Side-chain substitutions in a nanobody against a DNA adenine methyltransferase

The target is DNA N-6-adenine-methyltransferase (Dam) from a marine sediment metagenome, possibly a single domain of it: MNTEWETPDYIFEPLQKEFDLDLDVCASHENAKLPNYFTKEDDGLVQHWGSHRVWCNPPYGRGLIEPWVRKAYRRPVYTLTVILLPAWTDRRWFHRYVWDGECPQSGIRVRLLEGRPRFLENGVPSKNTGTFGSMVVIFGA

The starting nanobody, numbered sequentially along its chain, is: QVQLQESGGGLVQAGGSLRLSCAASGSLSSNRRLGWYRQAPGKQREFVAISNNLNIRYAGSVKGRFTISRDNAKNTVYLQMNSLEPEDTAVYYCNVMDYTNKYWGQGTQVTVSA

Co-folded model of the target and the binder:
């Protein structure tokens, strides 16, 4: 299940407090971080994010990240989106939607995480993650 | 701290109905998800129904047969289970997510005989 990996609380909780996140757009009924959320069956990509303060931990499979980054990039004026992404700065989606040669594009912040987080699988740290660096990308104000 | 107490489980023949109740003690915010999950022996706990500020959702296997509802005055959530099948046999758990905090009830057994 590509969406069964859950963000560890030590990453999520500070971000929730800082940005007052209120909608988890890429969740399951088991791993949702917020009471309001969309699941794979809902498909957060086709949902209206409105003026929500959005949390997004998208699936990391081939070709699966870019649509989520693109939706966050094309945000309505009042939408704030915080996405947890692998720090794959060589990918086209990073340069197209996040980076502007020397710095993040206007209205975008990038926070590089120290270490390699292990994501949760059924509530315990997964042995199948923790092999790549992560970054938090914030779209909007 | 929120405490949850389920009731209404029991033994019923296939085709029958049961109504589960979950009473919440303590204060809940308006930013909450109320839900029912179940766990059959040897299986993982699975989603049955949830109600949050956006919508109501049901697992595909129970859609059309089960209805989640709530009574805010009594701080209680219900699960009406109709047309029960033996495959519905499980321990049913009430779950509440209040802001970022998750709470679970102790569970109530539902057994559906052929």
């Amino acid at each position: 299940m590509n969406t069964e990996w859950e963000t560890p609380d030590y990453i999520f909780e500070p971000l929730q407090k800082e940005f007052d996140l209120d909608l988890d757009v890429c969740a399951s009924h088991e791993n949702a971080k917020l009471p309001n959320y969309f699941t794979k069956e809902d498909d957060g990509l086709v949902q209206h994010w409105g003026s929500h303060r959005v949390w997004c931990n998208p699936p990391y499979g081939r070709g699966l990240i870019e649509p989520w980054v693109r939706k966050a990039y094309r945000r309505p004026v009042y939408t704030l989106t915080v996405i947890l992404l692998p720090a794959w700065t060589d990918r086209r989606w990073f340069h197209r939607y996040v980076w502007d040669g020397e710095c993040p594009q206007s209205g975008i912040r990038v926070r590089l995480l120290e270490g390699r987080p292990r994501f949760l699988e059924n509530g315990v740290p997964s042995k199948n993650t923790g092999t790549f660096g992560s970054m938090v990308v914030i779209f909007g104000a | 701290q929120v405490q949850l107490q389920e009731s209404g489980g029991g033994l019923v023949q296939a085709g029958g109905s049961l109504r589960l109740s979950c009473a919440a003690s303590g204060s809940l915010s308006s930013n909450r998800r109320l839900g029912w999950y179940r766990q059959a022996p040897g299986k993982q706990r699975e989603f049955v129904a949830i109600s949050n500020n956006l919508n109501i959702r049901y697992a595909g296997s129970v859609k059309g047969r089960f209805t989640i509802s709530r009574d805010n005055a009594k701080n209680t959530v219900y699960l009406q289970m109709n047309s029960l099948e033996p495959e519905d046999t499980a321990v049913y758990y009430c779950n509440v997510m209040d802001y970022t905090n998750k709470y679970w009830g102790q569970g109530t057994q539902v057994t559906v005989s052929a």

Every structure and binding effect described here comes from computation rather than measurement.

The first variant, K102L, is predicted to bind much more weakly than the starting design, which is its parent (the best design so far). In the binder's CDR3, K102 donates a hydrogen bond to the backbone of target A32. Leucine has no side-chain donor, which may be why the variant finds no reliable pose.

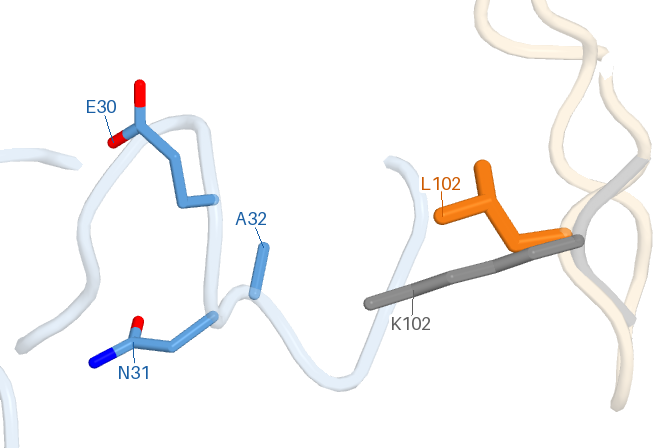
K102L laid onto the parent's pose near target E30, N31 and A32, with the old side chain gray, the new one orange and target residues blue. In every panel, a dashed line is a polar contact in that particular model; the text goes by what most predictions agree on, which may be fewer bonds.

I50F, in CDR2, is expected to hurt greatly. The isoleucine rests against target H29, whereas the phenylalanine variant cannot be placed with confidence. A rigid ring is perhaps too bulky for the space beside the histidine.

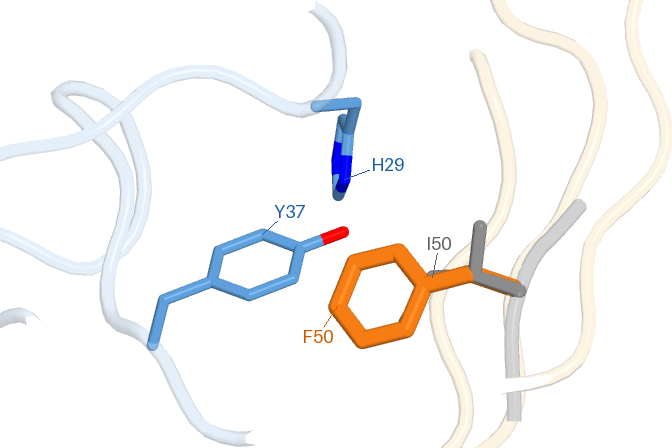
I50F laid onto the parent's pose, with target H29 and Y37.

With R32Y+K102Y, the modelled interaction gets far weaker. R32 of CDR1 only grazes target P35, but replacing K102 again removes the amine that bonds to the target's A32 backbone. No dependable pose results, and the two substitutions cannot be judged separately.

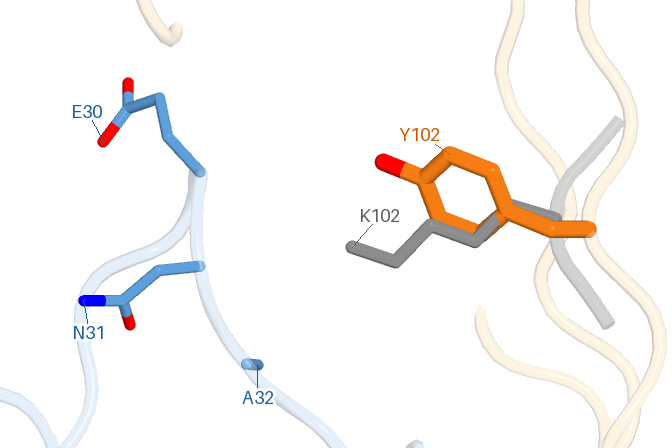
K102Y laid onto the parent's pose, with target E30, N31 and A32.

T100I is computed to be strongly unfavorable. The CDR3 threonine lies against Q16, on a target helix. Isoleucine trades its hydroxyl for a larger hydrocarbon group, plausibly a poor neighbor for the glutamine's amide, and the binding mode becomes uncertain.

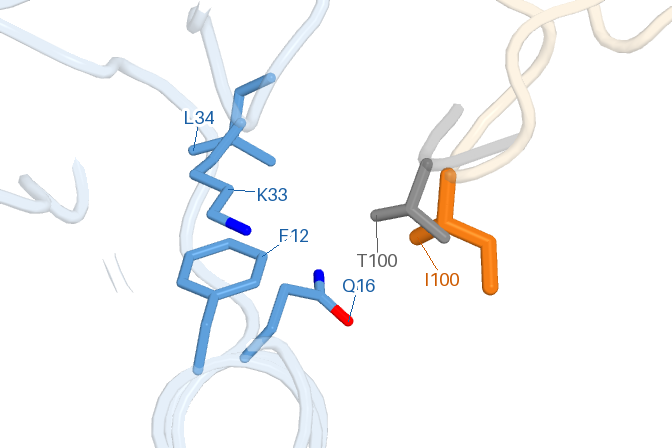
T100I laid onto the parent's pose, with target F12, Q16, K33 and L34.

N52Q is predicted to weaken binding sharply. N52 of CDR2 hydrogen-bonds to the backbone of target P35. Glutamine keeps the amide but carries it one carbon farther out, and the lack of a trustworthy pose suggests that reach matters as well as chemistry.

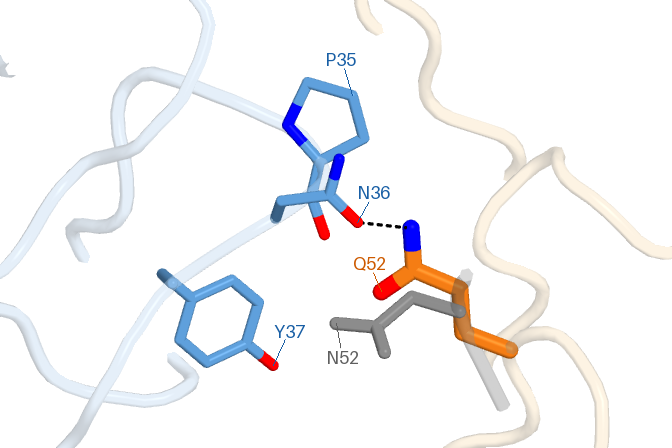
N52Q with target P35, N36 and Y37.

At the same position, N52K is also expected to hurt badly, and the complex is left poorly defined. Lysine can donate hydrogen bonds, but its long, charged chain probably cannot reproduce the short link to the target's P35 backbone.

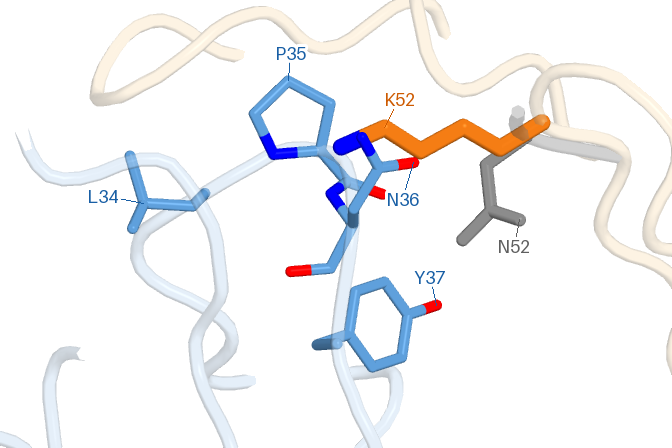
N52K laid onto the parent's pose, with target L34, P35, N36 and Y37.

The L54I variant is predicted to bind more weakly. L54 of CDR2 packs against target N36 and F38. Isoleucine is just as hydrophobic but branches closer to the backbone, so shape is the likely issue, although the variant's pose is too uncertain to confirm it.

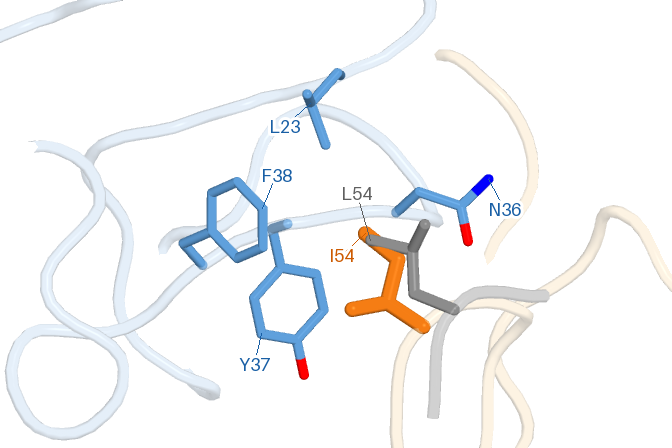
L54I with target L23, N36, Y37 and F38.

R33G+M97A is computed to be highly unfavorable. R33 of CDR1 hydrogen-bonds to the target's H29 backbone and Y37, and packs on P35 and Y37. M97 of CDR3 covers target K33, L34 and P35. Truncating both presumably strips away much of the contact surface, and no credible pose remains, though the share of each is unknown.

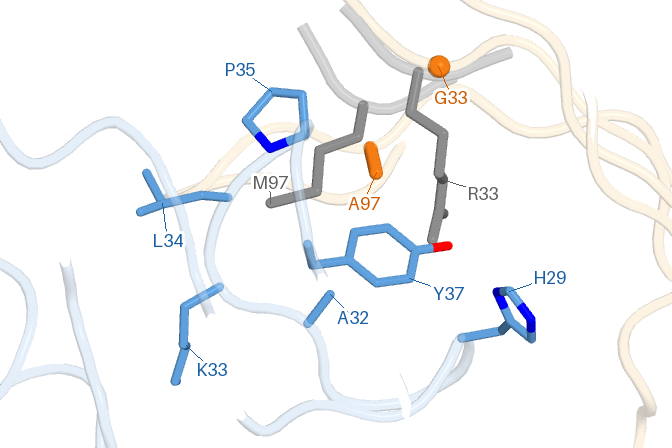
R33G+M97A laid onto the parent's pose, with target H29, A32, K33, L34, P35 and Y37.

T100N leaves predicted binding essentially unchanged. Where threonine leans on target Q16, asparagine only brushes F12, E13 and Q16, while binder K102 gains a hydrogen bond to the target's E30 backbone. Set beside T100I, this suggests that the position tolerates small polar residues better than a larger hydrophobic one. The parent keeps its threonine.

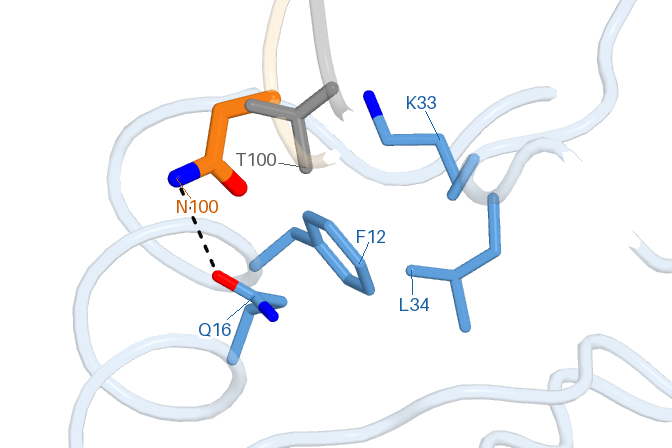
T100N with target F12, Q16, K33 and L34.

R57K, in CDR2, is predicted to strengthen binding. Like arginine, lysine packs on target H29 and forms a salt bridge with D42, while binder M97 loses its contact with target K33. The slimmer cation may fit more easily, but the contacts do not explain the gain. This variant becomes the parent.

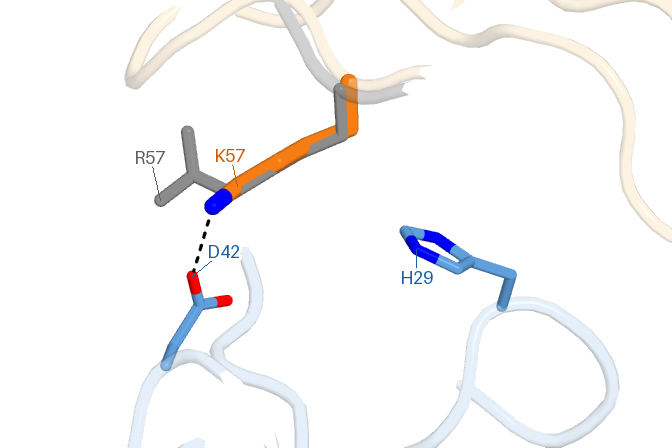
R57K with target H29 and D42.

On that background, R33S+L54F is expected to hurt severely, and no convincing pose emerges. Serine is too short to replace the arginine's hydrogen bonds and packing. Phenylalanine puts a ring where leucine now fits against target N36, Y37 and F38. Either substitution, or both, could be responsible.

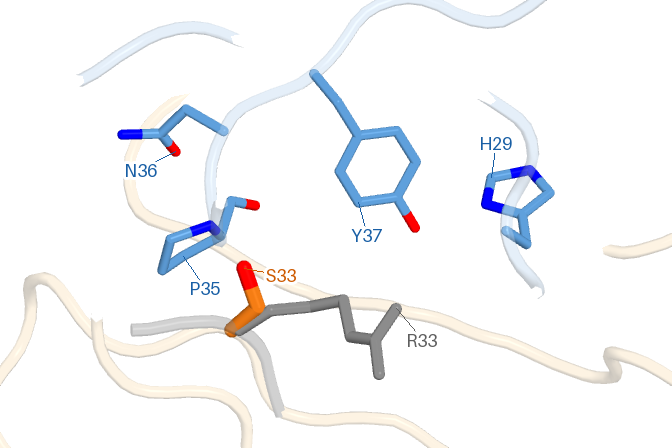
R33S laid onto the parent's pose, with target H29, P35, N36 and Y37.

The modelled interaction gets weaker with M97F. The parent's methionine touches target A32, L34 and P35. Phenylalanine keeps all three and adds K33, but N31 in the binder's CDR1 loses its packing on P35. A flexible chain may follow this loop better than a ring that disturbs its neighbors.

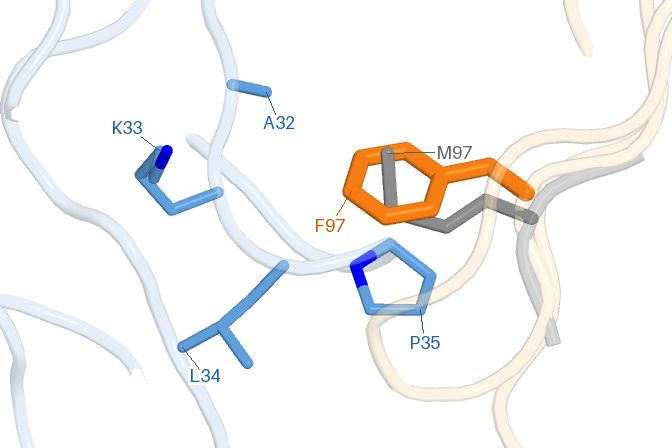
M97F with target A32, K33, L34 and P35.

N52L is predicted to weaken binding greatly, leaving the nanobody without a well-defined position. Leucine resembles asparagine in outline but cannot hydrogen-bond to the target's P35 backbone, so similar size alone seems insufficient.

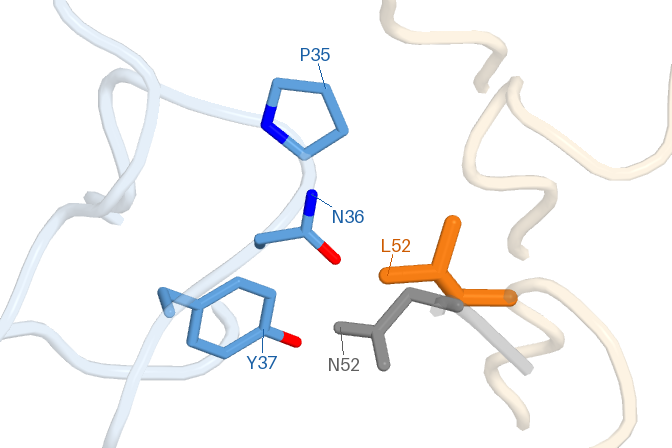
N52L with target P35, N36 and Y37.

N55G is expected to help. Neither residue makes a lasting contact with the target, so any explanation is indirect. Glycine permits backbone angles that are difficult for other residues and might ease the CDR2 turn next to binder L54. The substitution joins R57K in the parent.

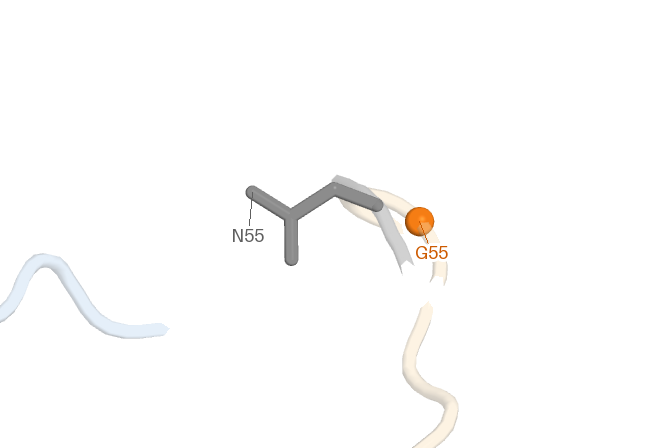
N55G, with no target residue close enough to be drawn.

The L34E+Y99F variant is predicted to bind more tightly. Binder position 34, in CDR1, has no steady target contact before or after. Y99 of CDR3 hydrogen-bonds to target Q16 and D20 in the starting design, but in the current parent it merely skims P35. Phenylalanine packs on Q16, which suggests that the ring can serve without its hydroxyl. Neither substitution can be credited alone, and both are carried forward.

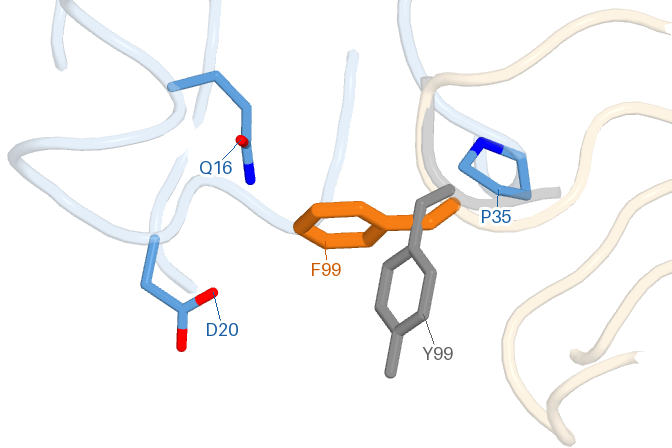
Y99F with target Q16, D20 and P35.

N52Y is computed to be unfavorable. In place of the bond to the target's P35 backbone, tyrosine packs on target H29 and Y37 and hydrogen-bonds to D42. The binder's framework also gains contacts, Y37 and F47 with target E30 and Q44 with target N122. However, binder N53 loses its backbone hydrogen bond to target N36, L54 loses its packing on N36, and K57 loses the D42 salt bridge. The large ring appears to shift the interface, and the new contacts seem not to repay the old.

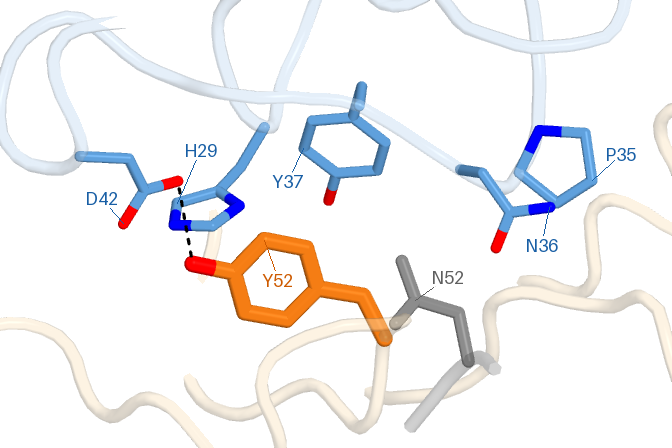
N52Y with target H29, P35, N36, Y37 and D42.

For R32L+L54I, the modelled interaction gets much weaker, with no pose that can be trusted. Binder R32 has only a glancing contact with target P35, while L54 packs on N36, Y37 and F38. L54I is already unfavorable alone in the starting design, so it probably contributes, but the role of R32L is unresolved.

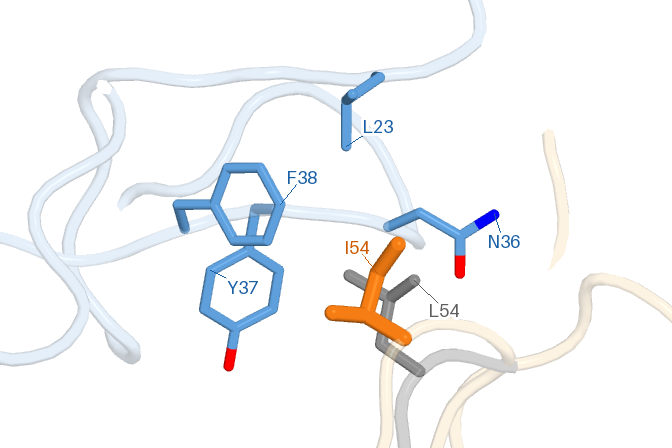
L54I with target L23, N36, Y37 and F38.

The best design overall is L34E+N55G+R57K+Y99F, which has a confidently modelled interface and is predicted to bind far more tightly than the starting nanobody. Its sequence is: QVQLQESGGGLVQAGGSLRLSCAASGSLSSNRREGWYRQAPGKQREFVAISNNLGIKYAGSVKGRFTISRDNAKNTVYLQMNSLEPEDTAVYYCNVMDFTNKYWGQGTQVTVSA

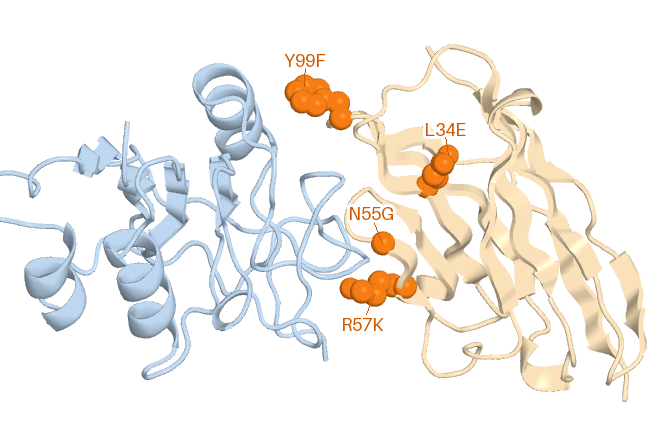
The whole final complex, with the target pale blue, the binder pale orange and the side chains that differ from the start as orange spheres.

The predictions favor a binder that follows the target's loop from H29 to F38 and supplies hydrogen bonds to its backbone. In the binder, R33 and framework Y37 bond to the H29 backbone, K102 to that of A32, and N52 to that of P35, while N31 and the N53 backbone engage target N36. Position 52 appears to need a short amide, since glutamine, lysine, leucine and tyrosine all fare worse.

Around these bonds, the models favor keeping isoleucine at binder position 50, leucine at 54 and flexible methionine at 97, with framework F47 against target H29. Lysine is preferred to arginine at 57, opposite target D42, and glycine to asparagine at 55. Beside target Q16, a small polar residue suits position 100, and phenylalanine at 99 is favored together with glutamate at 34. The substitutions to avoid, by these predictions, are rings at 50, 52 or 97, isoleucine at 54 or 100, loss of the K102 amine, and probably shortening of R33.